User: The target is a DOMON-like domain-containing protein from Pseudomonadota. Its site mixes a strand's exposed backbone with hydrophobic side chains and nearby charges, so a binder must replace hydrogen bonds to water while covering nonpolar surface. How does this minibinder approach that problem?

Target: MQAFVLQPHPDTRDTPVKAISVTFSRGRDGALTLRYRIIGGIDGIRVPAARSPAQADGLWAHTCCEAFIGAAGSTAYREFNFSPSSEWAVYDFDDYRLQRDKAPGPVAAPGITSRSEGGELLLEAAIEAAALPAGNLLQLGLSAVIETTEGALSYWALRHPSERPDFHHRDAFTLTLSQASR

Starting binder: DIEYFKKKVDHEEAAEVFLLFLEELREMLKDHDSDWVVLRRINEDGNAVLNIKVIVDGKEHLKNIIFLKSKIYTVGEVIQEFENLVKFVFN

Here is the predicted structure of the unmutated complex.
């Protein structure tokens, strides 16, 4: 299974994390499962405590895994935030940071599990096919925010196109996946 | 249009043009059980790299395509790279 490595932003100061990688799989129904693997130094990471699954804002202010997904050829995209707490968020944008006030219809909650094992923090997020943008090609930006026990944040992504962390920049959506027509 | 094929693109634009032609691969594979994944990245030398996996009827095809930072491409050259991928998958 191919792993995709997240890079710390060049502005990153001291971080206990040695590496972050993501793998994915597709279900027969078109569901997308993302598996984030945070490696090394996890005793120095503040991990949000487990909670009941629920939508919440501001998850990125703490340790949080993220996916930005848009159809190729469109400026629109959907941001997913996945907390180790099992809380989640979904935001829709018409263009770079132009958030849409309301989604056209209900968004299925992603299923989140996480655990610490063998010096690693593992988070799995399952996204139902209906929660993915429509289109034949999906472009994904994968990222994570890591909060240290001292409260410092570091920003990890497939690519950092800007001098400051900016996961919304379309040039960061470097993973392209096929999608069956719906 | 012949003038479009002569349009010049840098290494990153070349990678983007290549990715737009992946919709053609879907139509060409419509009678097959198929899927594909492409990672676009910039390597240490500044080159644009496409890591490509295409699965056709359970068979995996792996190919890397590199667009050099030092070279200017025509769209026609990028389309040729896409056609080479098609030949690789259907061979």
């Amino acid at each position: 299974m191919q792993a995709f490595v997240l890079q710390p932003h060049p502005d990153t100061r001291d971080t206990p994390v040695k590496a972050i990688s993501v793998t994915f799989s597709r279900g027969r129904d078109g569901a997308l499962t993302l598996r984030y693997r945070i490696i090394g130094g996890i005793d120095g990471i503040r991990v949000p405590a487990a909670r009941s699954p629920a939508q919440a804002d501001g998850l990125w202010a703490h340790t949080c895994c993220e996916a930005f997904i848009g159809a190729a050829g469109s400026t629109a995209y959907r941001e997913f935030n996945f907390s180790p707490s099992s809380e989640w968020a979904v935001y829709d944008f018409d263009d770079y940071r132009l958030q849409r006030d309301k989604a056209p219809g209900p968004v299925a909650a992603p299923g989140i599990t996480s655990r610490s094992e063998g010096g690693e923090l593992l988070l799995e997020a399952a996204i139902e096919a209906a929660a993915l943008p429509a289109g034949n090609l999906l472009q994904l930006g994968l990222s994570a925010v890591i909060e240290t026990t001292e409260g410092a944040l570091s920003y990890w992504a497939l690519r950092h196109p800007s001098e400051r962390p900016d996961f919304h920049h379309r040039d960061a959506f470097t993973l392209t996946l096929s999608q069956a027509s719906r | 249009d012949i003038e479009y094929f002569k349009k010049k693109v840098d290494h990153e634009e070349a990678a983007e043009v290549f990715l737009l032609f992946l919709e053609e691969l879907r139509e060409m594979l419509k009678d097959h059980d198929s899927d594909w994944v492409v990672l676009r990245r910039i390597n240490e030398d500044g080159n644009a790299v496409l890591n490509i996996k295409v699965i056709v009827d359970g068979k995996e095809h792996l190919k890397n395509i590199i667009f050099l930072k030092s070279k200017i491409y025509t769209v026609g050259e990028v389309i040729q790279e896409f056609e080479n991928l098609v030949k690789f998958v259907f061979n």

Expert: All structures and binding outcomes here are computed rather than measured. The binder's first strand pairs with the target's, with backbone hydrogen bonds from W36, V38 and R40 to target S178, T176 and T174, respectively. Its second helix lies against target N136 and L137.

Each step is compared with the parent sequence, the best design so far. Residues belong to the binder unless marked as the target's.

User: What does W36L do?

Expert: It comes out far behind in the prediction. The tryptophan rests against target L137 and S178, whereas the leucine variant has no reliable placement. Losing the broad ring may remove packing that this parent sequence needs.

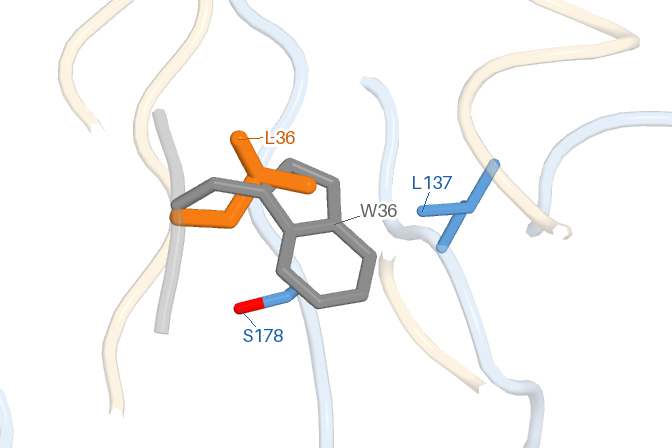
W36L overlaid on the earlier pose near target L137 and S178, with the old side chain gray, the new one orange and target residues blue. In every panel, a dashed line is a polar contact in that particular model; the text goes by what most predictions agree on, which may be fewer bonds.

User: What about V37I, V38Y and R40L together?

Expert: They are predicted to impair binding severely. In the parent strand, V37 touches target F24 and L177, V38 pairs with target T176, and R40 hydrogen-bonds to the backbone of target D171. The variant's position is uncertain. Crowding or loss of arginine's polar contact could contribute, but the effects cannot be separated.

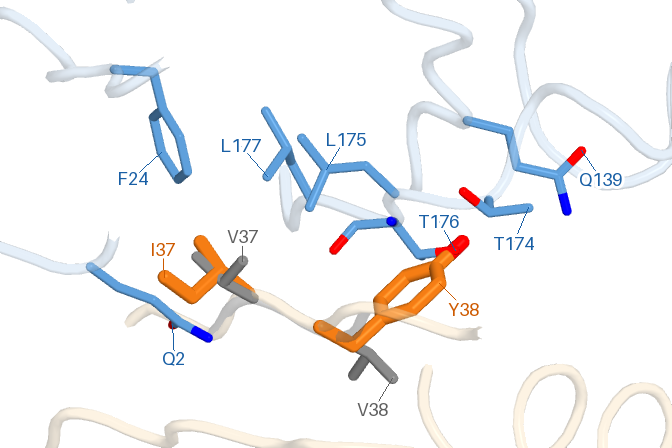
V37I and V38Y overlaid on the earlier pose, with target F24, T176 and L177 among their neighbors.

User: And W36I?

Expert: This also falls far behind in the prediction, with no dependable bound arrangement. Like leucine, isoleucine is hydrophobic but much smaller than tryptophan, and here it apparently cannot replace the ring against target L137 and S178.

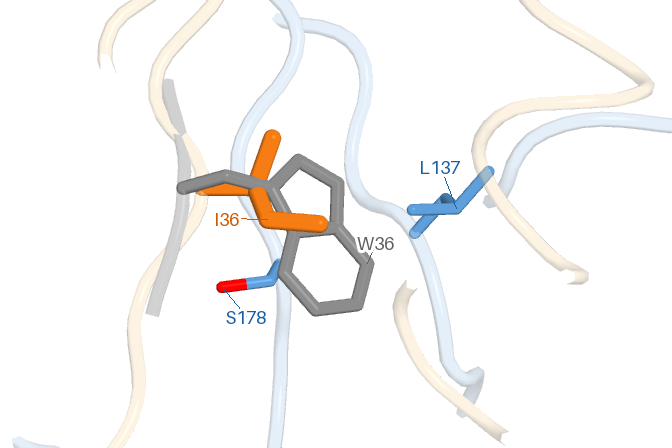
W36I overlaid on the earlier pose beside target L137 and S178.

User: How does V38L fare?

Expert: Predicted binding is greatly impaired. Valine's link to target T176 runs through the backbone, which leucine could also supply, yet no convincing complex emerges. Valine's compact, beta-branched shape may support the strand better.

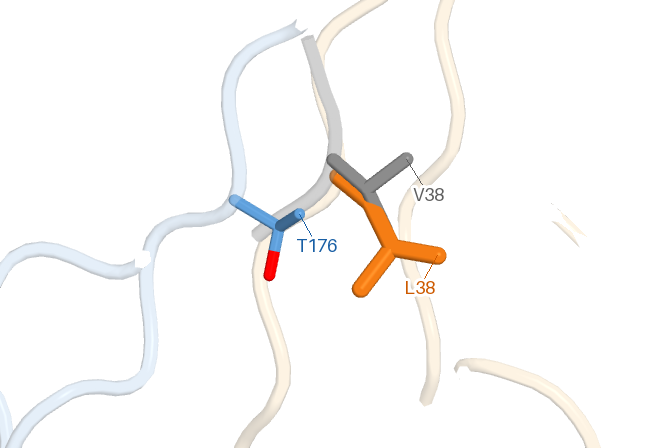
V38L beside target T176.

User: What happens with E12Q, L22K and W36T?

Expert: The combination comes out far behind in the prediction and cannot be placed reliably. On the helix, it removes the charge behind E12's salt bridge to target R159 and adds a charge where L22 meets target L137. The strand also loses its tryptophan ring. Any of these could hurt.

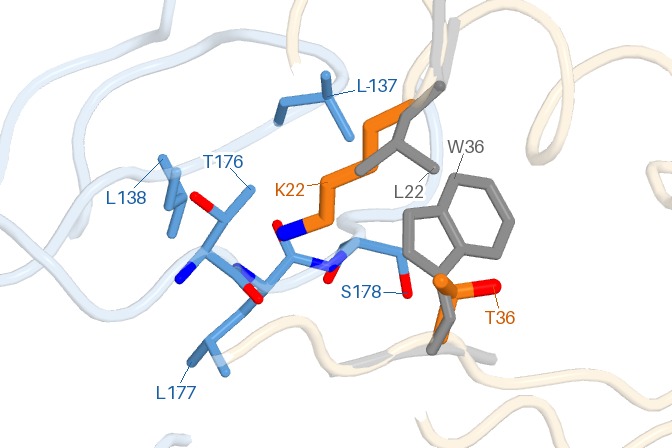
W36T and L22K overlaid on the earlier pose near target L137, T176 and S178.

User: What about V38F?

Expert: It is predicted to impair binding sharply, leaving the pairing with target T176 in doubt along with the whole pose. Phenylalanine generally suits strands, so its bulk is the likelier problem.

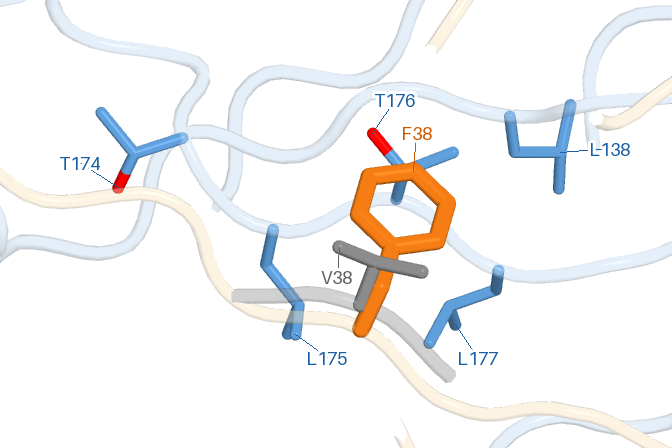
V38F overlaid on the earlier pose near target L138 and T174 through L177.

User: What does R26V do?

Expert: It comes out ahead in the prediction and enters the parent sequence. On the helix, arginine lies against target N136 and hydrogen-bonds to the backbone of target Q179, while valine only grazes target N136, L137 and S178.

Nearby, E23 gains a hydrogen bond to target N136 and W36 gains packing against target T176 and L177, although D35 and W36 lose their hydrogen bonds to target S178. The smaller residue may let its neighbors settle more favorably.

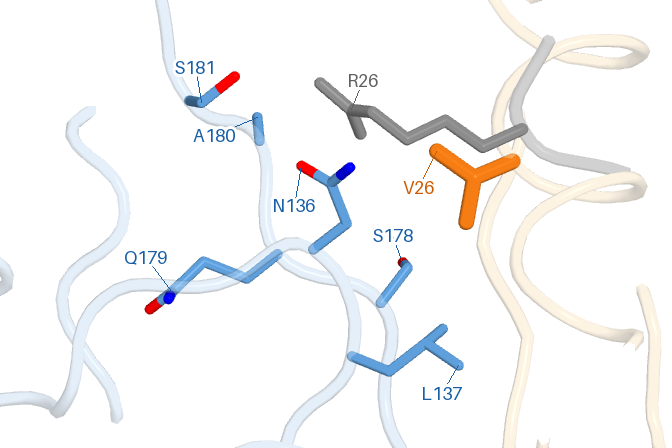
R26V near target N136, L137, S178 and Q179.

User: And I79Y?

Expert: Predicted binding is about the same, so I79 stays. Neither residue at this third-helix position makes sustained contact with the target. W36 regains hydrogen bonding to target S178 while the strand loses some packing, with no evident net benefit.

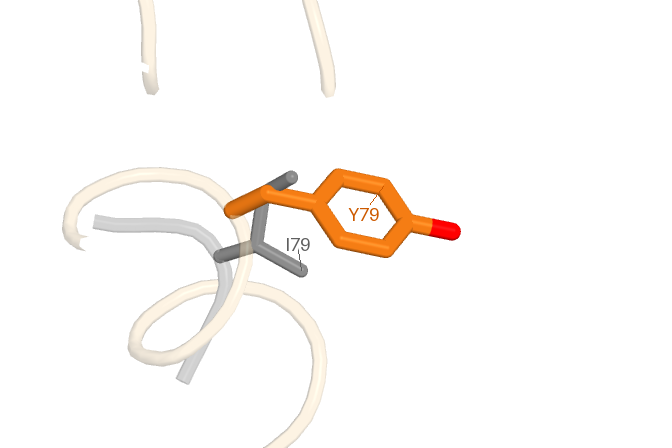
I79Y, with no target residue close enough to draw.

User: How do E23N, K30D and V38L fare together?

Expert: They come out behind in the prediction. N23 still touches target L137 but lacks the hydrogen bond to target N136. In a loop, D30 gains a salt bridge to target R182. L38 preserves backbone pairing, but neighboring L39 loses contact with target F4 and L175. The new bridge apparently cannot offset the losses.

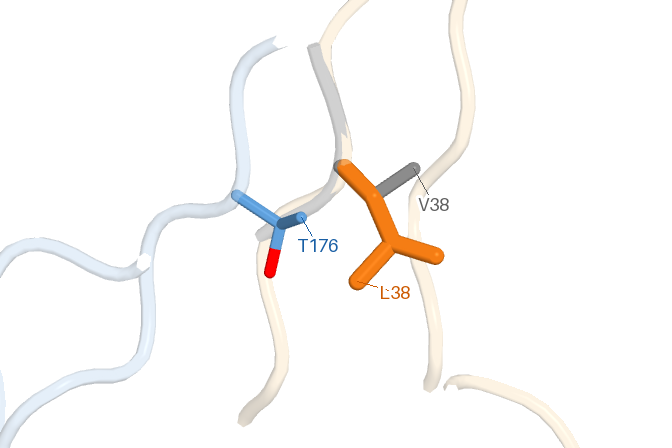
V38L alongside target T176.

User: What about R40P?

Expert: It is predicted to impair binding drastically, and no trustworthy pose remains. R40 hydrogen-bonds to the backbones of target T174 and D171. Proline lacks both a backbone NH and arginine's long polar side chain, and its ring probably distorts the strand.

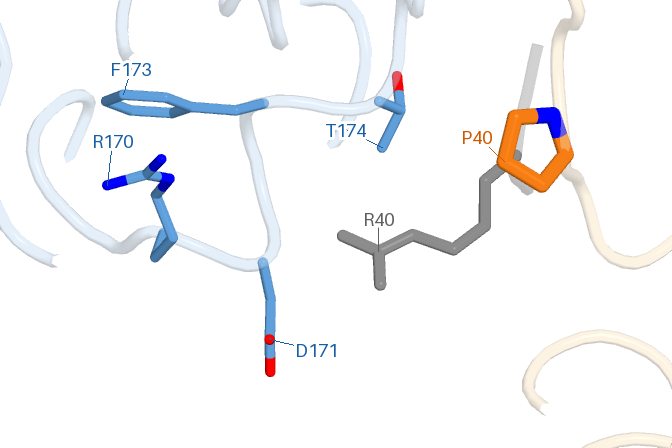
R40P near target R170, D171, F173 and T174.

User: And L19K?

Expert: The prediction puts it far behind. L19 on the helix only brushes target L137 and T176, yet with lysine the binder has no reliable placement. A charge here may be costly to shield from water, however light the original contact.

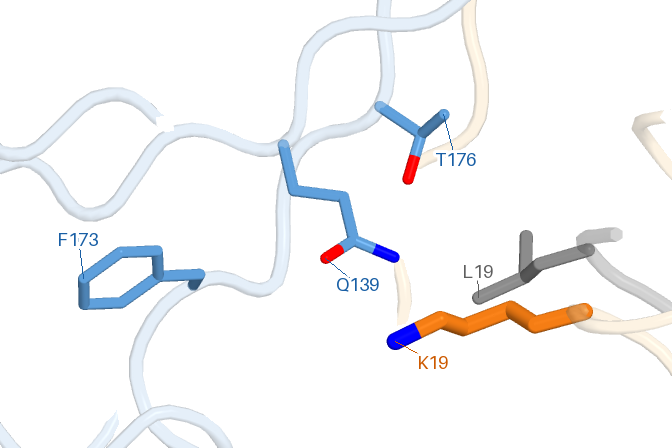
L19K near target Q139, F173 and T176.

User: What does E12D do?

Expert: It comes out roughly level in the prediction, and E12 stays. The shorter aspartate loses the salt bridge to target R159, and R40 loses its hydrogen bond to target D171. These contacts seem to contribute little overall.

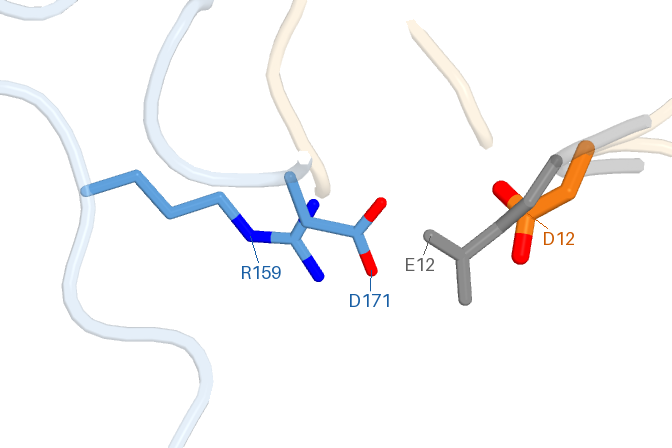
E12D near target R159 and D171.

User: How does V38L alone fare in the current parent sequence?

Expert: It is predicted to impair binding. Pairing with target T176 survives and hydrogen bonds to target S178 return. However, L22 loses target L137, E23 loses its bond to target N136, and W36 loses target L177. The larger side chain may keep helix and strand from seating together.

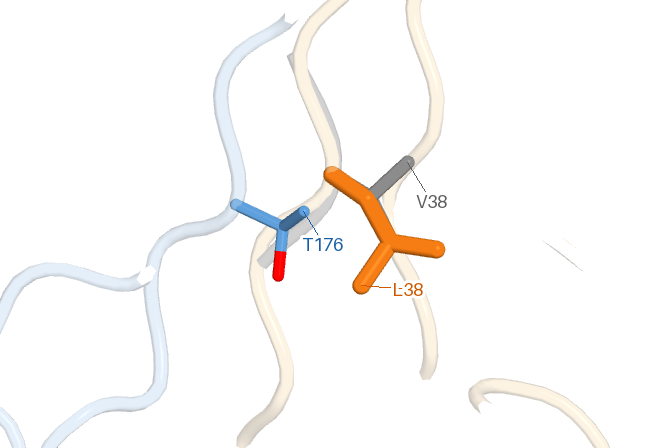
V38L next to target T176.

User: And W36I in this background?

Expert: It comes out far ahead in the prediction and is carried forward. Isoleucine gives up tryptophan's packing against target L137, T176 and L177, but still touches target S178 and restores backbone hydrogen bonding to it. A beta-branched residue may favor strand pairing here.

The same change falls far behind with R26 present, so its predicted value depends on position 26. One possible reason is that with V26 there are lost hydrogen bonds to recover, although the contacts do not fully explain the reversal.

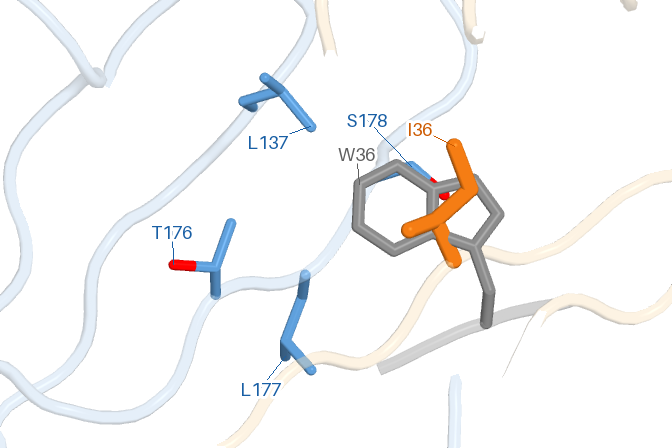
W36I beside target L137, T176, L177 and S178.

User: What happens with E16K, L19I and E23D?

Expert: These helix changes are predicted to improve binding, and all join the parent sequence. E16 sits near the similarly negative target D171, whereas K16 forms a salt bridge with it. I19 makes fuller contact with target T176 than leucine does. D23 keeps the hydrogen bond to target N136 and rests against it instead of target L137, while E27 also gains a bond to target N136. Charge matching and closer fit may both help, but no change is isolated.

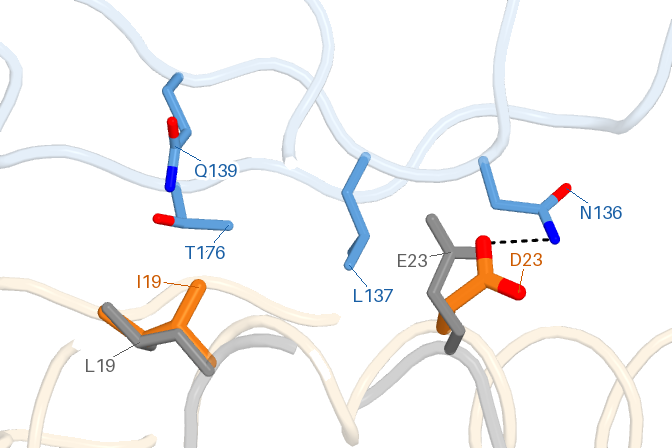
E23D and L19I near target N136, L137, Q139 and T176.

User: What about D23M?

Expert: Predicted binding is essentially unchanged, so D23 remains. Methionine lies against target A72 and L137, while positions 23 and 27 lose their hydrogen bonds to target N136 and V26 loses target L137. New nonpolar contact appears to balance the losses.

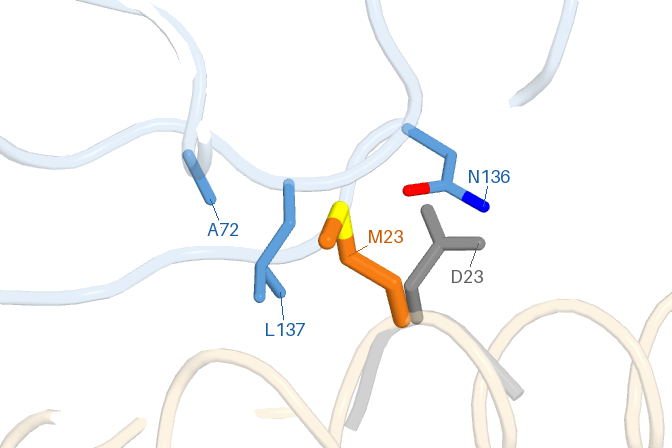
D23M near target A72, N136 and L137.

User: And E12N, L20R and V38M?

Expert: Together they come out behind in the prediction. N12 loses the salt bridge to target R159, and R20 loses the helix's contact with target A72. M38 keeps its backbone bond and adds packing against target T176, but I19 loses its own contact there. Methionine may compete with the helix for space, though its share of the outcome is unclear.

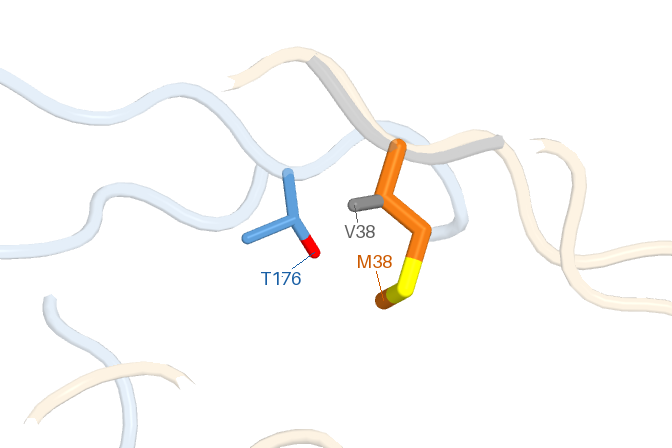
V38M beside target T176.

User: What do V26N, I36H and I42Y do?

Expert: They are predicted to impair binding heavily, with no credible complex. More polar side chains replace V26, against target N136 and L137, and I36, against target S178. Farther along the strand, tyrosine adds bulk where I42 skims target R159. Either polarity or crowding could be responsible.

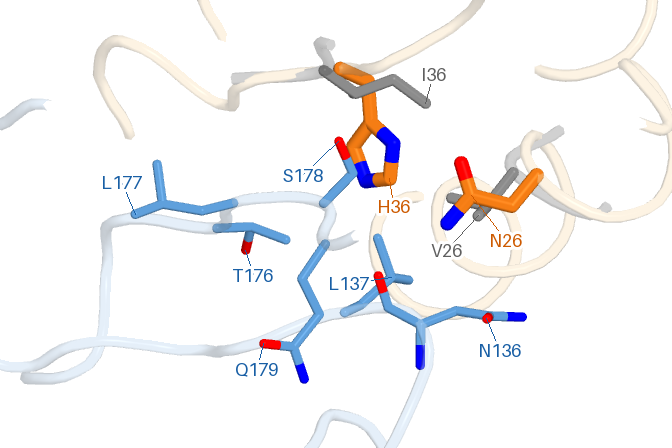
I36H and V26N overlaid on the earlier pose near target N136, L137 and S178.

User: Which design ranks highest, and what does this target want?

Expert: The best carries E16K, L19I, E23D, R26V and W36I, and comes out far ahead of the start in the prediction, with a confidently modelled interface.

Final binder: DIEYFKKKVDHEEAAKVFILFLDELVEMLKDHDSDIVVLRRINEDGNAVLNIKVIVDGKEHLKNIIFLKSKIYTVGEVIQEFENLVKFVFN

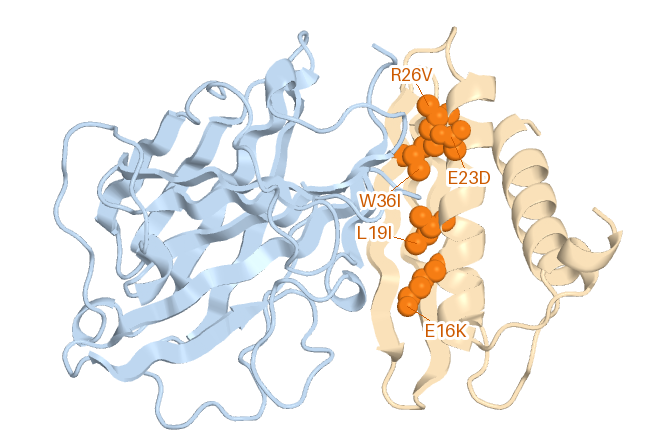
The final complex, with the target pale blue, the binder pale orange and side chains that differ from the start as orange spheres.

The predictions favor a strand whose positions 36, 38 and 40 pair with target S178, T176 and T174. Between them, hydrophobic V37 meets target F24 and L177, and L39 meets target F4. Valine is preferred at 38, and isoleucine at 36 when accompanied by valine at 26.

On the helix, they favor aliphatic side chains at 19, 20, 22 and 26, covering target T176, A72 and L137. The best combination also places a positive charge at 16 opposite target D171. Position 23 accepts either a hydrogen-bonding aspartate or a nonpolar methionine, and the salt bridge from 12 appears dispensable.

The predictions argue against larger residues at 38, proline at 40, lysine at 19, and shrinking W36 while R26 remains. Polar replacements at 20, 22, 26 and 36 also look unfavorable, though that evidence comes only from combined changes.